User: How can a nanobody grip a site that mixes charged side chains, small nonpolar patches and backbone groups available for hydrogen bonding? The target is the bacillithiol system redox-active protein YtxJ from a Planctomycetota bacterium.

Target: MPRSRAAAKLRGMTTRRITTKHEYEASFQAPLFLLFKHSPTCPISARAFREYEIFAAAHADVPTAWVHVIDERPLARDASARTGVEHQSPQALLLAHGKAVWNASHDAISRTSLAAACGAQRS

Starting nanobody: DVQLVESGGGLVQPGGSLRLSCAASGDSISNYLLGWYRQAPGKQRELVATINSKRTTYYADSVKGRFTISRDNAKNTVYLQMNSLRPEDTAVYYCNAMLVREGRPALDYWGQGTLVTVSS

This is the structural model for those sequences.
Amino acid sequence: MPRSRAAAKLRGMTTRRITTKHEYEASFQAPLFLLFKHSPTCPISARAFREYEIFAAAHADVPTAWVHVIDERPLARDASARTGVEHQSPQALLLAHGKAVWNASHDAISRTSLAAACGAQRS
Amino acid sequence: DVQLVESGGGLVQPGGSLRLSCAASGDSISNYLLGWYRQAPGKQRELVATINSKRTTYYADSVKGRFTISRDNAKNTVYLQMNSLRPEDTAVYYCNAMLVREGRPALDYWGQGTLVTVSS
Repeated sequence: MPRSRAAAKLRGMTTRRITTKHEYEASFQAPLFLLFKHSPTCPISARAFREYEIFAAAHADVPTAWVHVIDERPLARDASARTGVEHQSPQALLLAHGKAVWNASHDAISRTSLAAACGAQRS
Repeated sequence: DVQLVESGGGLVQPGGSLRLSCAASGDSISNYLLGWYRQAPGKQRELVATINSKRTTYYADSVKGRFTISRDNAKNTVYLQMNSLRPEDTAVYYCNAMLVREGRPALDYWGQGTLVTVSS
């Protein structure tokens, strides 16, 4: 009962958007954090974001949030500068203690690739 | 398979300067993201500065304007020039080399650390 309701509640409604520098900085302090760069009005980004949402609903134990690449452009650009990963949109960055230990963009973002990346970090 | 060896740490008075060096062996660092991190007793390791293969730099706010990271790919070495040192800069400083690869786990190498003590 609780696990089933929690999974249903997470789908499409529980991926958190980062809008403040404080929230953004917290993602870099975590032992593991999946940071997603998203442009909601872009069809390519929307497709990747759907895959990300499905992943997040199935992996509630992975801390994650997304940043709007237009409205929070300074944060999206800082993520590239800090991690040394060239900016892409959409883009997923897997952060381990603030370091981008894995990344993917565009078609490389899928529920399968995100799950594999997170699993590799736990090994 | 990269080995990193830091040098240049030591004791210095507040306001002083030190230059850290990190010599790499086992692979060319030309394509690596290079960085300096530090860890004070009882605290988490924190980023100080990075420099990528195109020499684009990033600095933690606490060190901006005082520290300068640089790389010499021909000597397979990364440097950290630390000026206007403060007691809160006291830490073990670690060199890091990371090869970022899309769709695959990054390769991530660390040095043993060099102690910097800023004290009267």

Model: It has to cover surface while replacing the hydrogen bonds that polar groups make with water. All structures and binding effects here are computed, not measured, and may be mistaken.

Numbering is sequential along each chain, not an antibody scheme. Initially, binder L33 and Y58 meet a target helix and loop around A81 to G84, CDR3 follows the target strand from V101 to S105, and binder Y37, N96, M98, D108 and W110 surround target K99. The best design so far serves as the reference.

User: Suppose M98L/E102L were present. Would the nanobody become a poorer binder?

Model: Yes, a far poorer one is predicted. In the reference CDR3, M98 rests against target K99, while E102 lies on target N103 and A104 and hydrogen-bonds to S105. The variant cannot be placed reliably. Leucine cannot make those side-chain hydrogen bonds, though either substitution could be responsible.

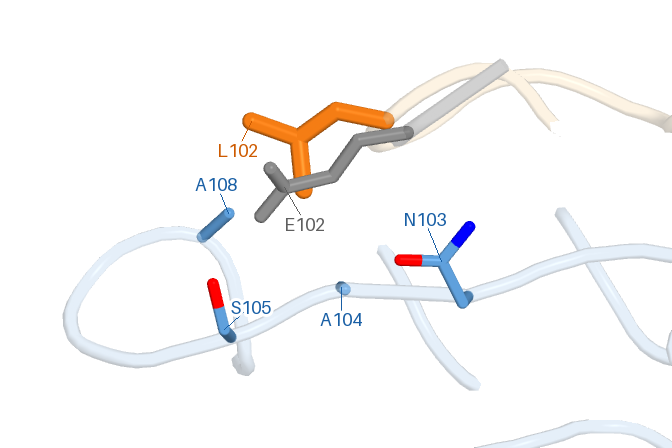
E102L beside target N103, A104, S105 and A108, with the old side chain gray, the new one orange and target residues blue. Only one of the repeated predictions is pictured each time, with dashes for its possible hydrogen bonds; some don't hold up in repeat predictions, and the text doesn't count them.

User: Should Y58W/R101F be considered a gain-of-binding variant?

Model: Yes, it gains predicted binding and becomes the reference. In CDR2, W58 keeps tyrosine's packing on target A81 and R82, but hydrogen-bonds to D78 instead of R82. In CDR3, R101 only grazes target N103, whereas F101 bonds to it through its backbone. Binder M98 also reaches target V101. The broad indole may suit the helix, but the two substitutions cannot be credited separately.

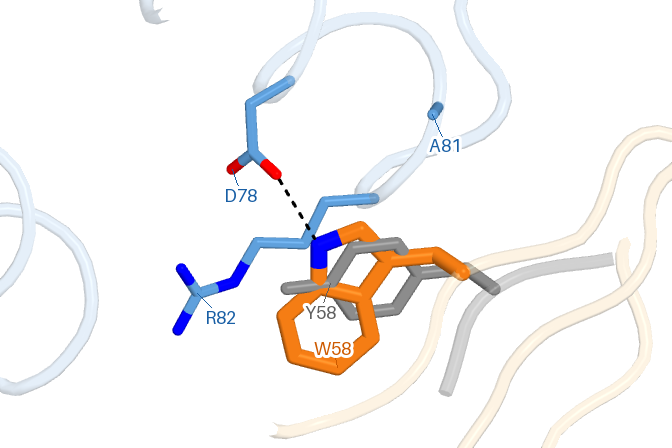
Y58W with target D78, A81 and R82.

User: I'm thinking about S28T/L33F for the binder. Worth it?

Model: Probably, yes. A gain in binding is predicted, and both CDR1 substitutions carry forward. Position 28 has no lasting target contact either way. L33 covers only target G84, while F33 spans R82, T83 and G84. That wider coverage is the likelier cause, even though binder M98 loses its contact with target V101.

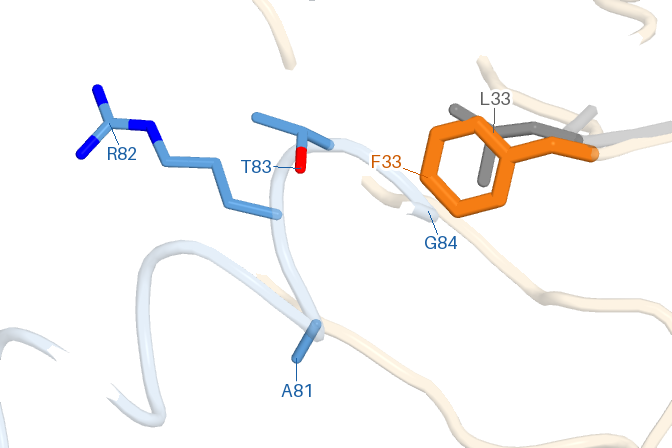
L33F with target A81, R82, T83 and G84.

User: Does the W58D variant outperform the reference at binding?

Model: No, it is predicted to underperform badly. This CDR2 position still touches target A81, but loses its packing on R82 and its hydrogen bond to D78. Aspartate also puts a negative charge beside target D78, so repulsion probably compounds the loss. Elsewhere, binder V100 gains packing on target V85, and binder Y37 loses packing on target K99.

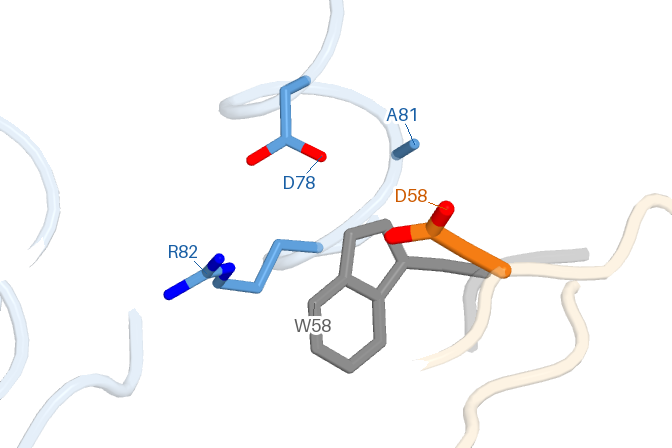
W58D with target D78, A81 and R82.

User: Relative to the reference, would F101N/D108Q be expected to raise or lower binding?

Model: Lower it, most likely by a lot. In CDR3, neutral Q108 lies against target K99 without aspartate's salt bridge, and binder Y37 and N96 lose their hydrogen bonds to that lysine. Position 101 also loses its backbone bond to target N103. Disrupting the lysine's partners is a plausible cause, though not isolated here.

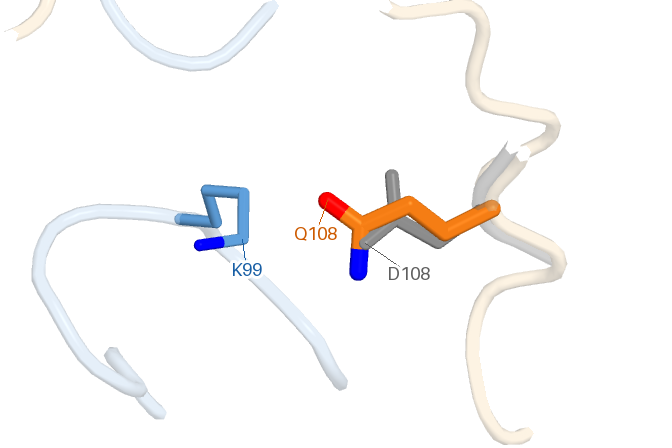
D108Q with target K99.

User: Suppose the binder carried F33D/D108W. Would it bind more poorly?

Model: Yes, much more poorly, according to the prediction. The variant gives up the CDR1 ring covering target R82 to G84 and the CDR3 charge paired with target K99. Either loss could matter, but no dependable binding arrangement emerges, so the new contacts are unknown.

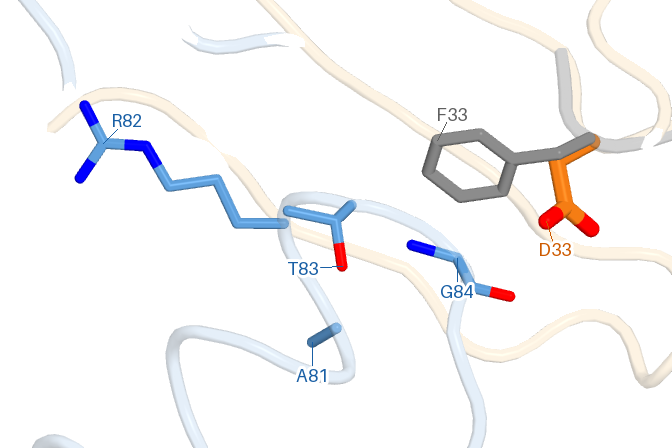
F33D near target A81 to G84, with the variant laid onto the earlier design's pose.

User: Does T50L/N96W count as a gain-of-binding variant?

Model: No, it suffers a large predicted loss. In the reference, T50 in CDR2 hydrogen-bonds to the backbone of target A81, and N96 in CDR3 to target K99. The variant's placement is uncertain. Bulky replacements may both remove these bonds and crowd the interface.

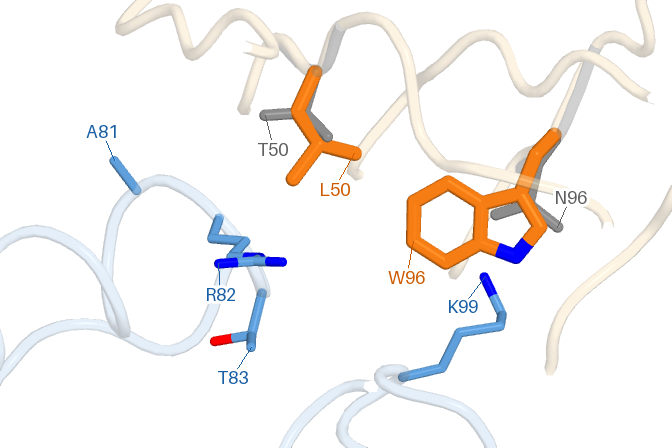
T50L/N96W near target A81, R82, T83 and K99, with the variant overlaid on the earlier pose.

User: What about T50Y/F101M? Is that worth making?

Model: Probably not; binding is predicted to fall steeply. The reference bonds to target A81 through T50 and to target N103 through the F101 backbone, while the variant finds no convincing fit. Tyrosine retains a hydroxyl but holds it much farther out, so size may be the problem, as with leucine. A contribution from M101 remains possible.

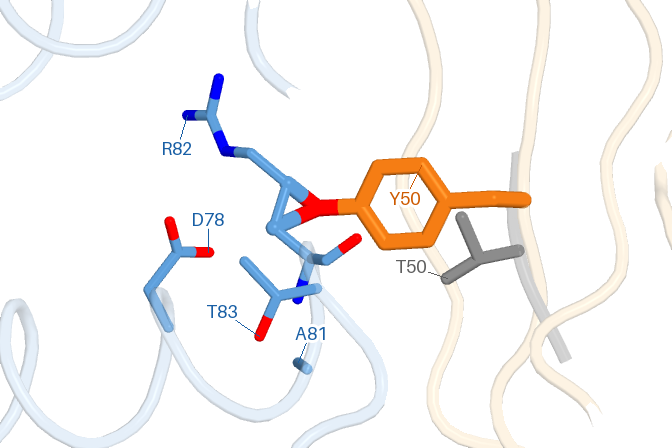
T50Y with target D78, A81, R82 and T83.

User: Does M98T/V100D bind better than the reference?

Model: No, it is expected to bind far worse. In the reference CDR3, M98 leans on target K99 and V100 brushes target T83, V85 and N103. The variant yields no trustworthy complex. Threonine may be too short to reach the lysine, and aspartate may shed water without finding a partner for its charge.

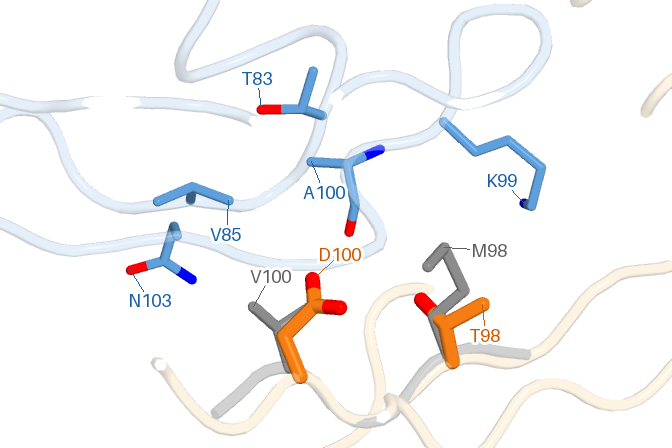
M98T/V100D near target T83, V85, K99, A100 and N103, with the variant overlaid on the earlier pose.

User: Would G103D/D108Q be expected to raise or lower binding?

Model: Lower it, most likely sharply. G103 in CDR3 uses its backbone to bond with target W102 and N103, a geometry that a side chain might disturb. D108Q again removes the charge facing target K99. With the variant's position unresolved, neither explanation can be singled out.

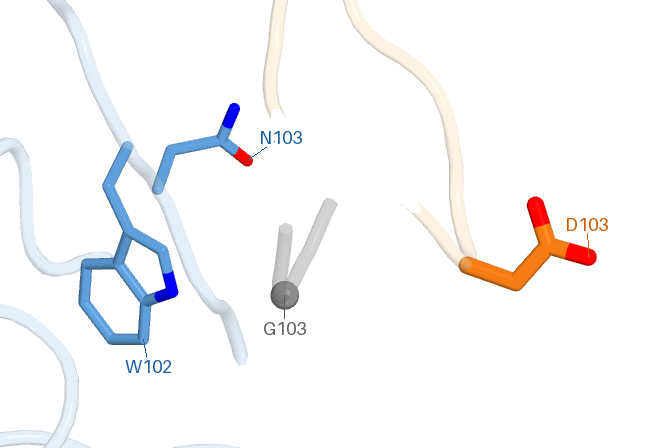
G103D near target W102 and N103, with the variant overlaid on the earlier pose.

User: Suppose F33L/R104Y were present. Would that make a poorer binder?

Model: Yes, a much poorer one in the prediction. L33 retains only target G84 from the ring's patch. In CDR3, Y104 skims target V101 and W102 just as arginine does. The binder shifts, and its Y37 and F101 lose hydrogen bonds to target K99 and N103, respectively. Reduced packing probably contributes, but R104Y may too.

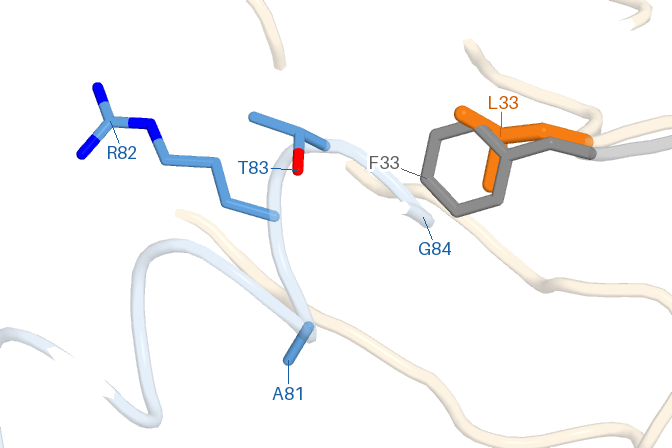
F33L with target A81, R82, T83 and G84.

User: Should W58Y/R104L be considered a gain-of-binding variant?

Model: No, it loses a great deal of predicted binding. Y58 keeps the bond to target D78 and packs against D78, A81 and R82, while position 104 remains peripheral. These local contacts do not explain the drop. Elsewhere, binder T50 and F101 lose their bonds to target A81 and N103, suggesting a less favorable overall fit.

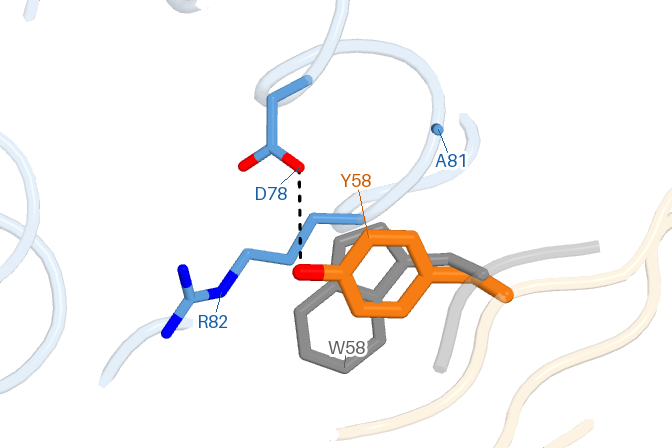
W58Y with target D78, A81 and R82.

User: I'm considering A106I. Worth it?

Model: Probably not; a large fall in binding is predicted. A106 in CDR3 sits against target V101, with their backbones hydrogen-bonded. With isoleucine, no reliable arrangement is found. Its branched side chain probably cannot fit where the chains approach so closely.

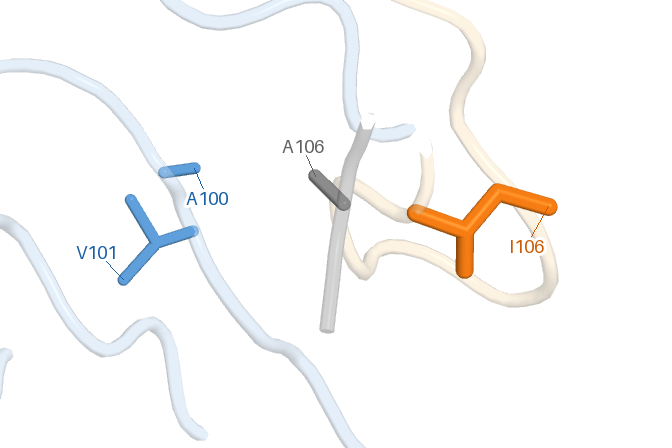
A106I near target A100 and V101, with the variant overlaid on the earlier pose.

User: Does F101N/E102Q outperform the reference?

Model: No, it underperforms in predicted binding. Q102 still rests on target A104 but lacks glutamate's hydrogen bonds to S105, which may prefer a carboxylate partner. N101 again loses the backbone bond to target N103, and binder Y37 stops packing against target K99. Either substitution could account for the decline.

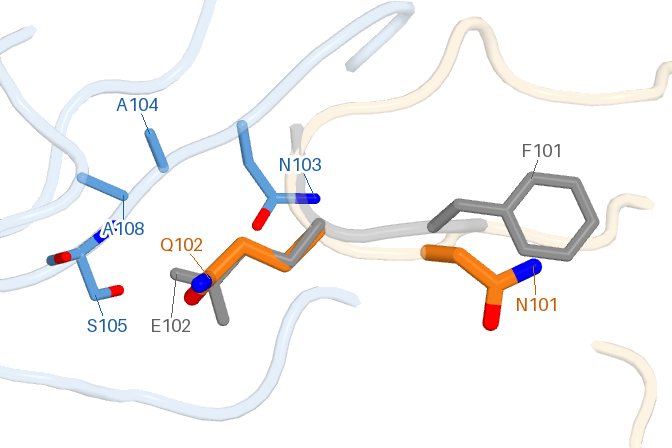
F101N/E102Q with target N103, A104, S105 and A108.

User: Relative to the reference, would F33L/K54R raise or lower binding?

Model: It is expected to lower it. L33 touches target T83 and G84 but loses R82. In CDR2, K54 has no steady contact and R54 only brushes target E86. Although binder M98 regains target V101, the result again suggests that leucine covers this patch less well than phenylalanine.

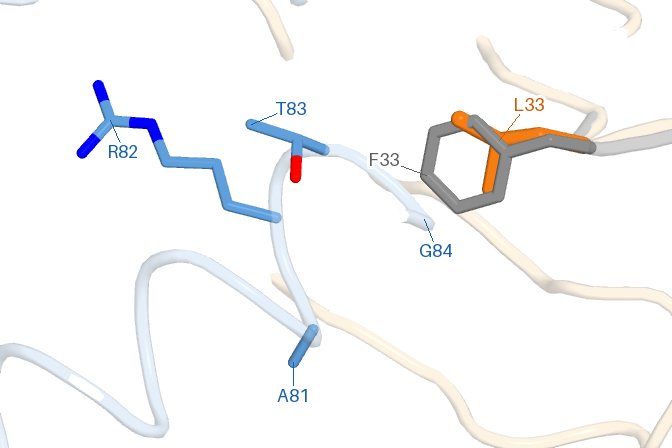
F33L beside target A81 to G84.

User: Suppose F33Y/T57R were introduced. Would binding suffer?

Model: Yes, a large loss is predicted. Y33 hydrogen-bonds to the backbone of target R82 and T83 and keeps packing on T83 and G84, but not R82. In CDR2, R57 loses threonine's faint contact with target A81. The new bonds may not repay the hydroxyl's loss of water, though the contacts leave the cause unsettled.

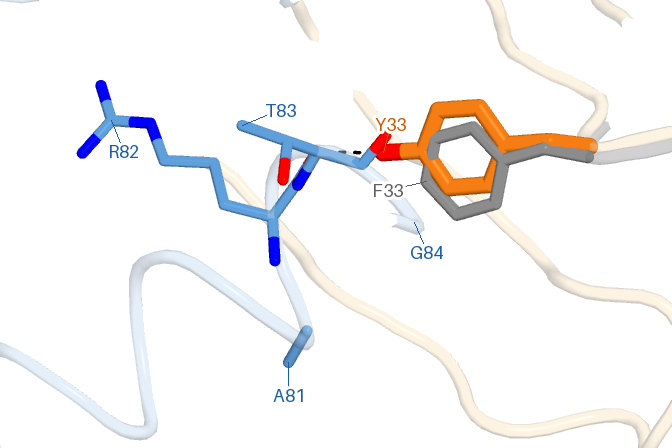
F33Y with target A81, R82, T83 and G84.

User: Is V100H a gain-of-binding variant?

Model: Yes, it gains predicted binding and becomes the reference. Valine at this CDR3 position scarcely reaches the target. Histidine hydrogen-bonds to the backbone of target T83 and A100 and nestles against G84, V85 and A100. As the only substitution, it earns the credit, probably because its flat, polar ring bridges the target's helix end and strand.

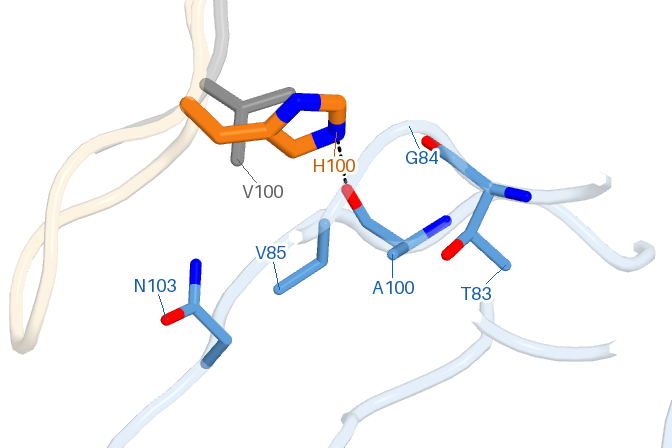
V100H with target T83, G84, V85, A100 and N103.

User: Would T50D/M98W be worth adding?

Model: Probably not; binding is predicted to fall far below the reference. T50's bond to target A81 and M98's packing on target K99 give way to a different binding orientation. D50 forms a salt bridge with target R73, and W98 lies against target R73, R77 and H87. These contacts apparently do not compensate for the original fit.

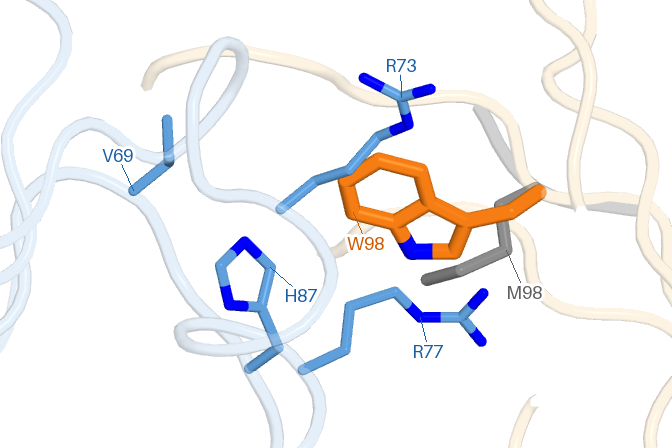
M98W near target V69, R73, R77 and H87, with the old binder laid onto the new pose.

User: Which design comes out best overall?

Model: The one carrying S28T/L33F/Y58W/V100H/R101F. It is predicted to bind far better than the start, with a confidently modelled interface that also includes a salt bridge from framework D61 to target K21.

Final nanobody: DVQLVESGGGLVQPGGSLRLSCAASGDTISNYFLGWYRQAPGKQRELVATINSKRTTWYADSVKGRFTISRDNAKNTVYLQMNSLRPEDTAVYYCNAMLHFEGRPALDYWGQGTLVTVSS

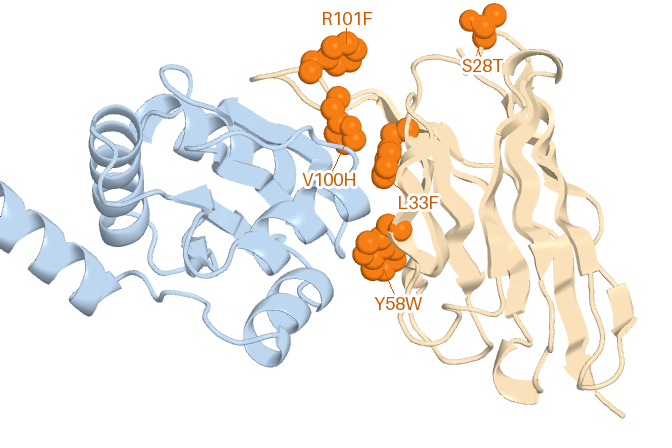
The final complex, with the target pale blue, the binder pale orange and side chains that differ from the start as orange spheres.

User: What does this target want from a binder?

Model: The predictions favor rings along the target's helix and adjoining loop: binder F33 for nonpolar coverage, W58 for packing and a bond to target D78, and H100 for packing and bonds to the target backbone. They also favor keeping negatively charged D108 with Y37, N96, M98 and W110 around target K99. Along the target strand, the preferred binder has backbone bonds from F101, G103 and A106, plus a carboxylate at 102. Small, polar T50 appears to suit the helix.

The clearest things to avoid are aspartate at binder position 58 and branched bulk at 106. Paired substitutions also argue, less directly, against enlarging 50, 96 or 103, neutralizing 108, or replacing F33, M98 or R104. Extra hydrogen bonds or salt bridges do not ensure better predicted binding, so the favored approach is to add contacts while preserving the existing fit.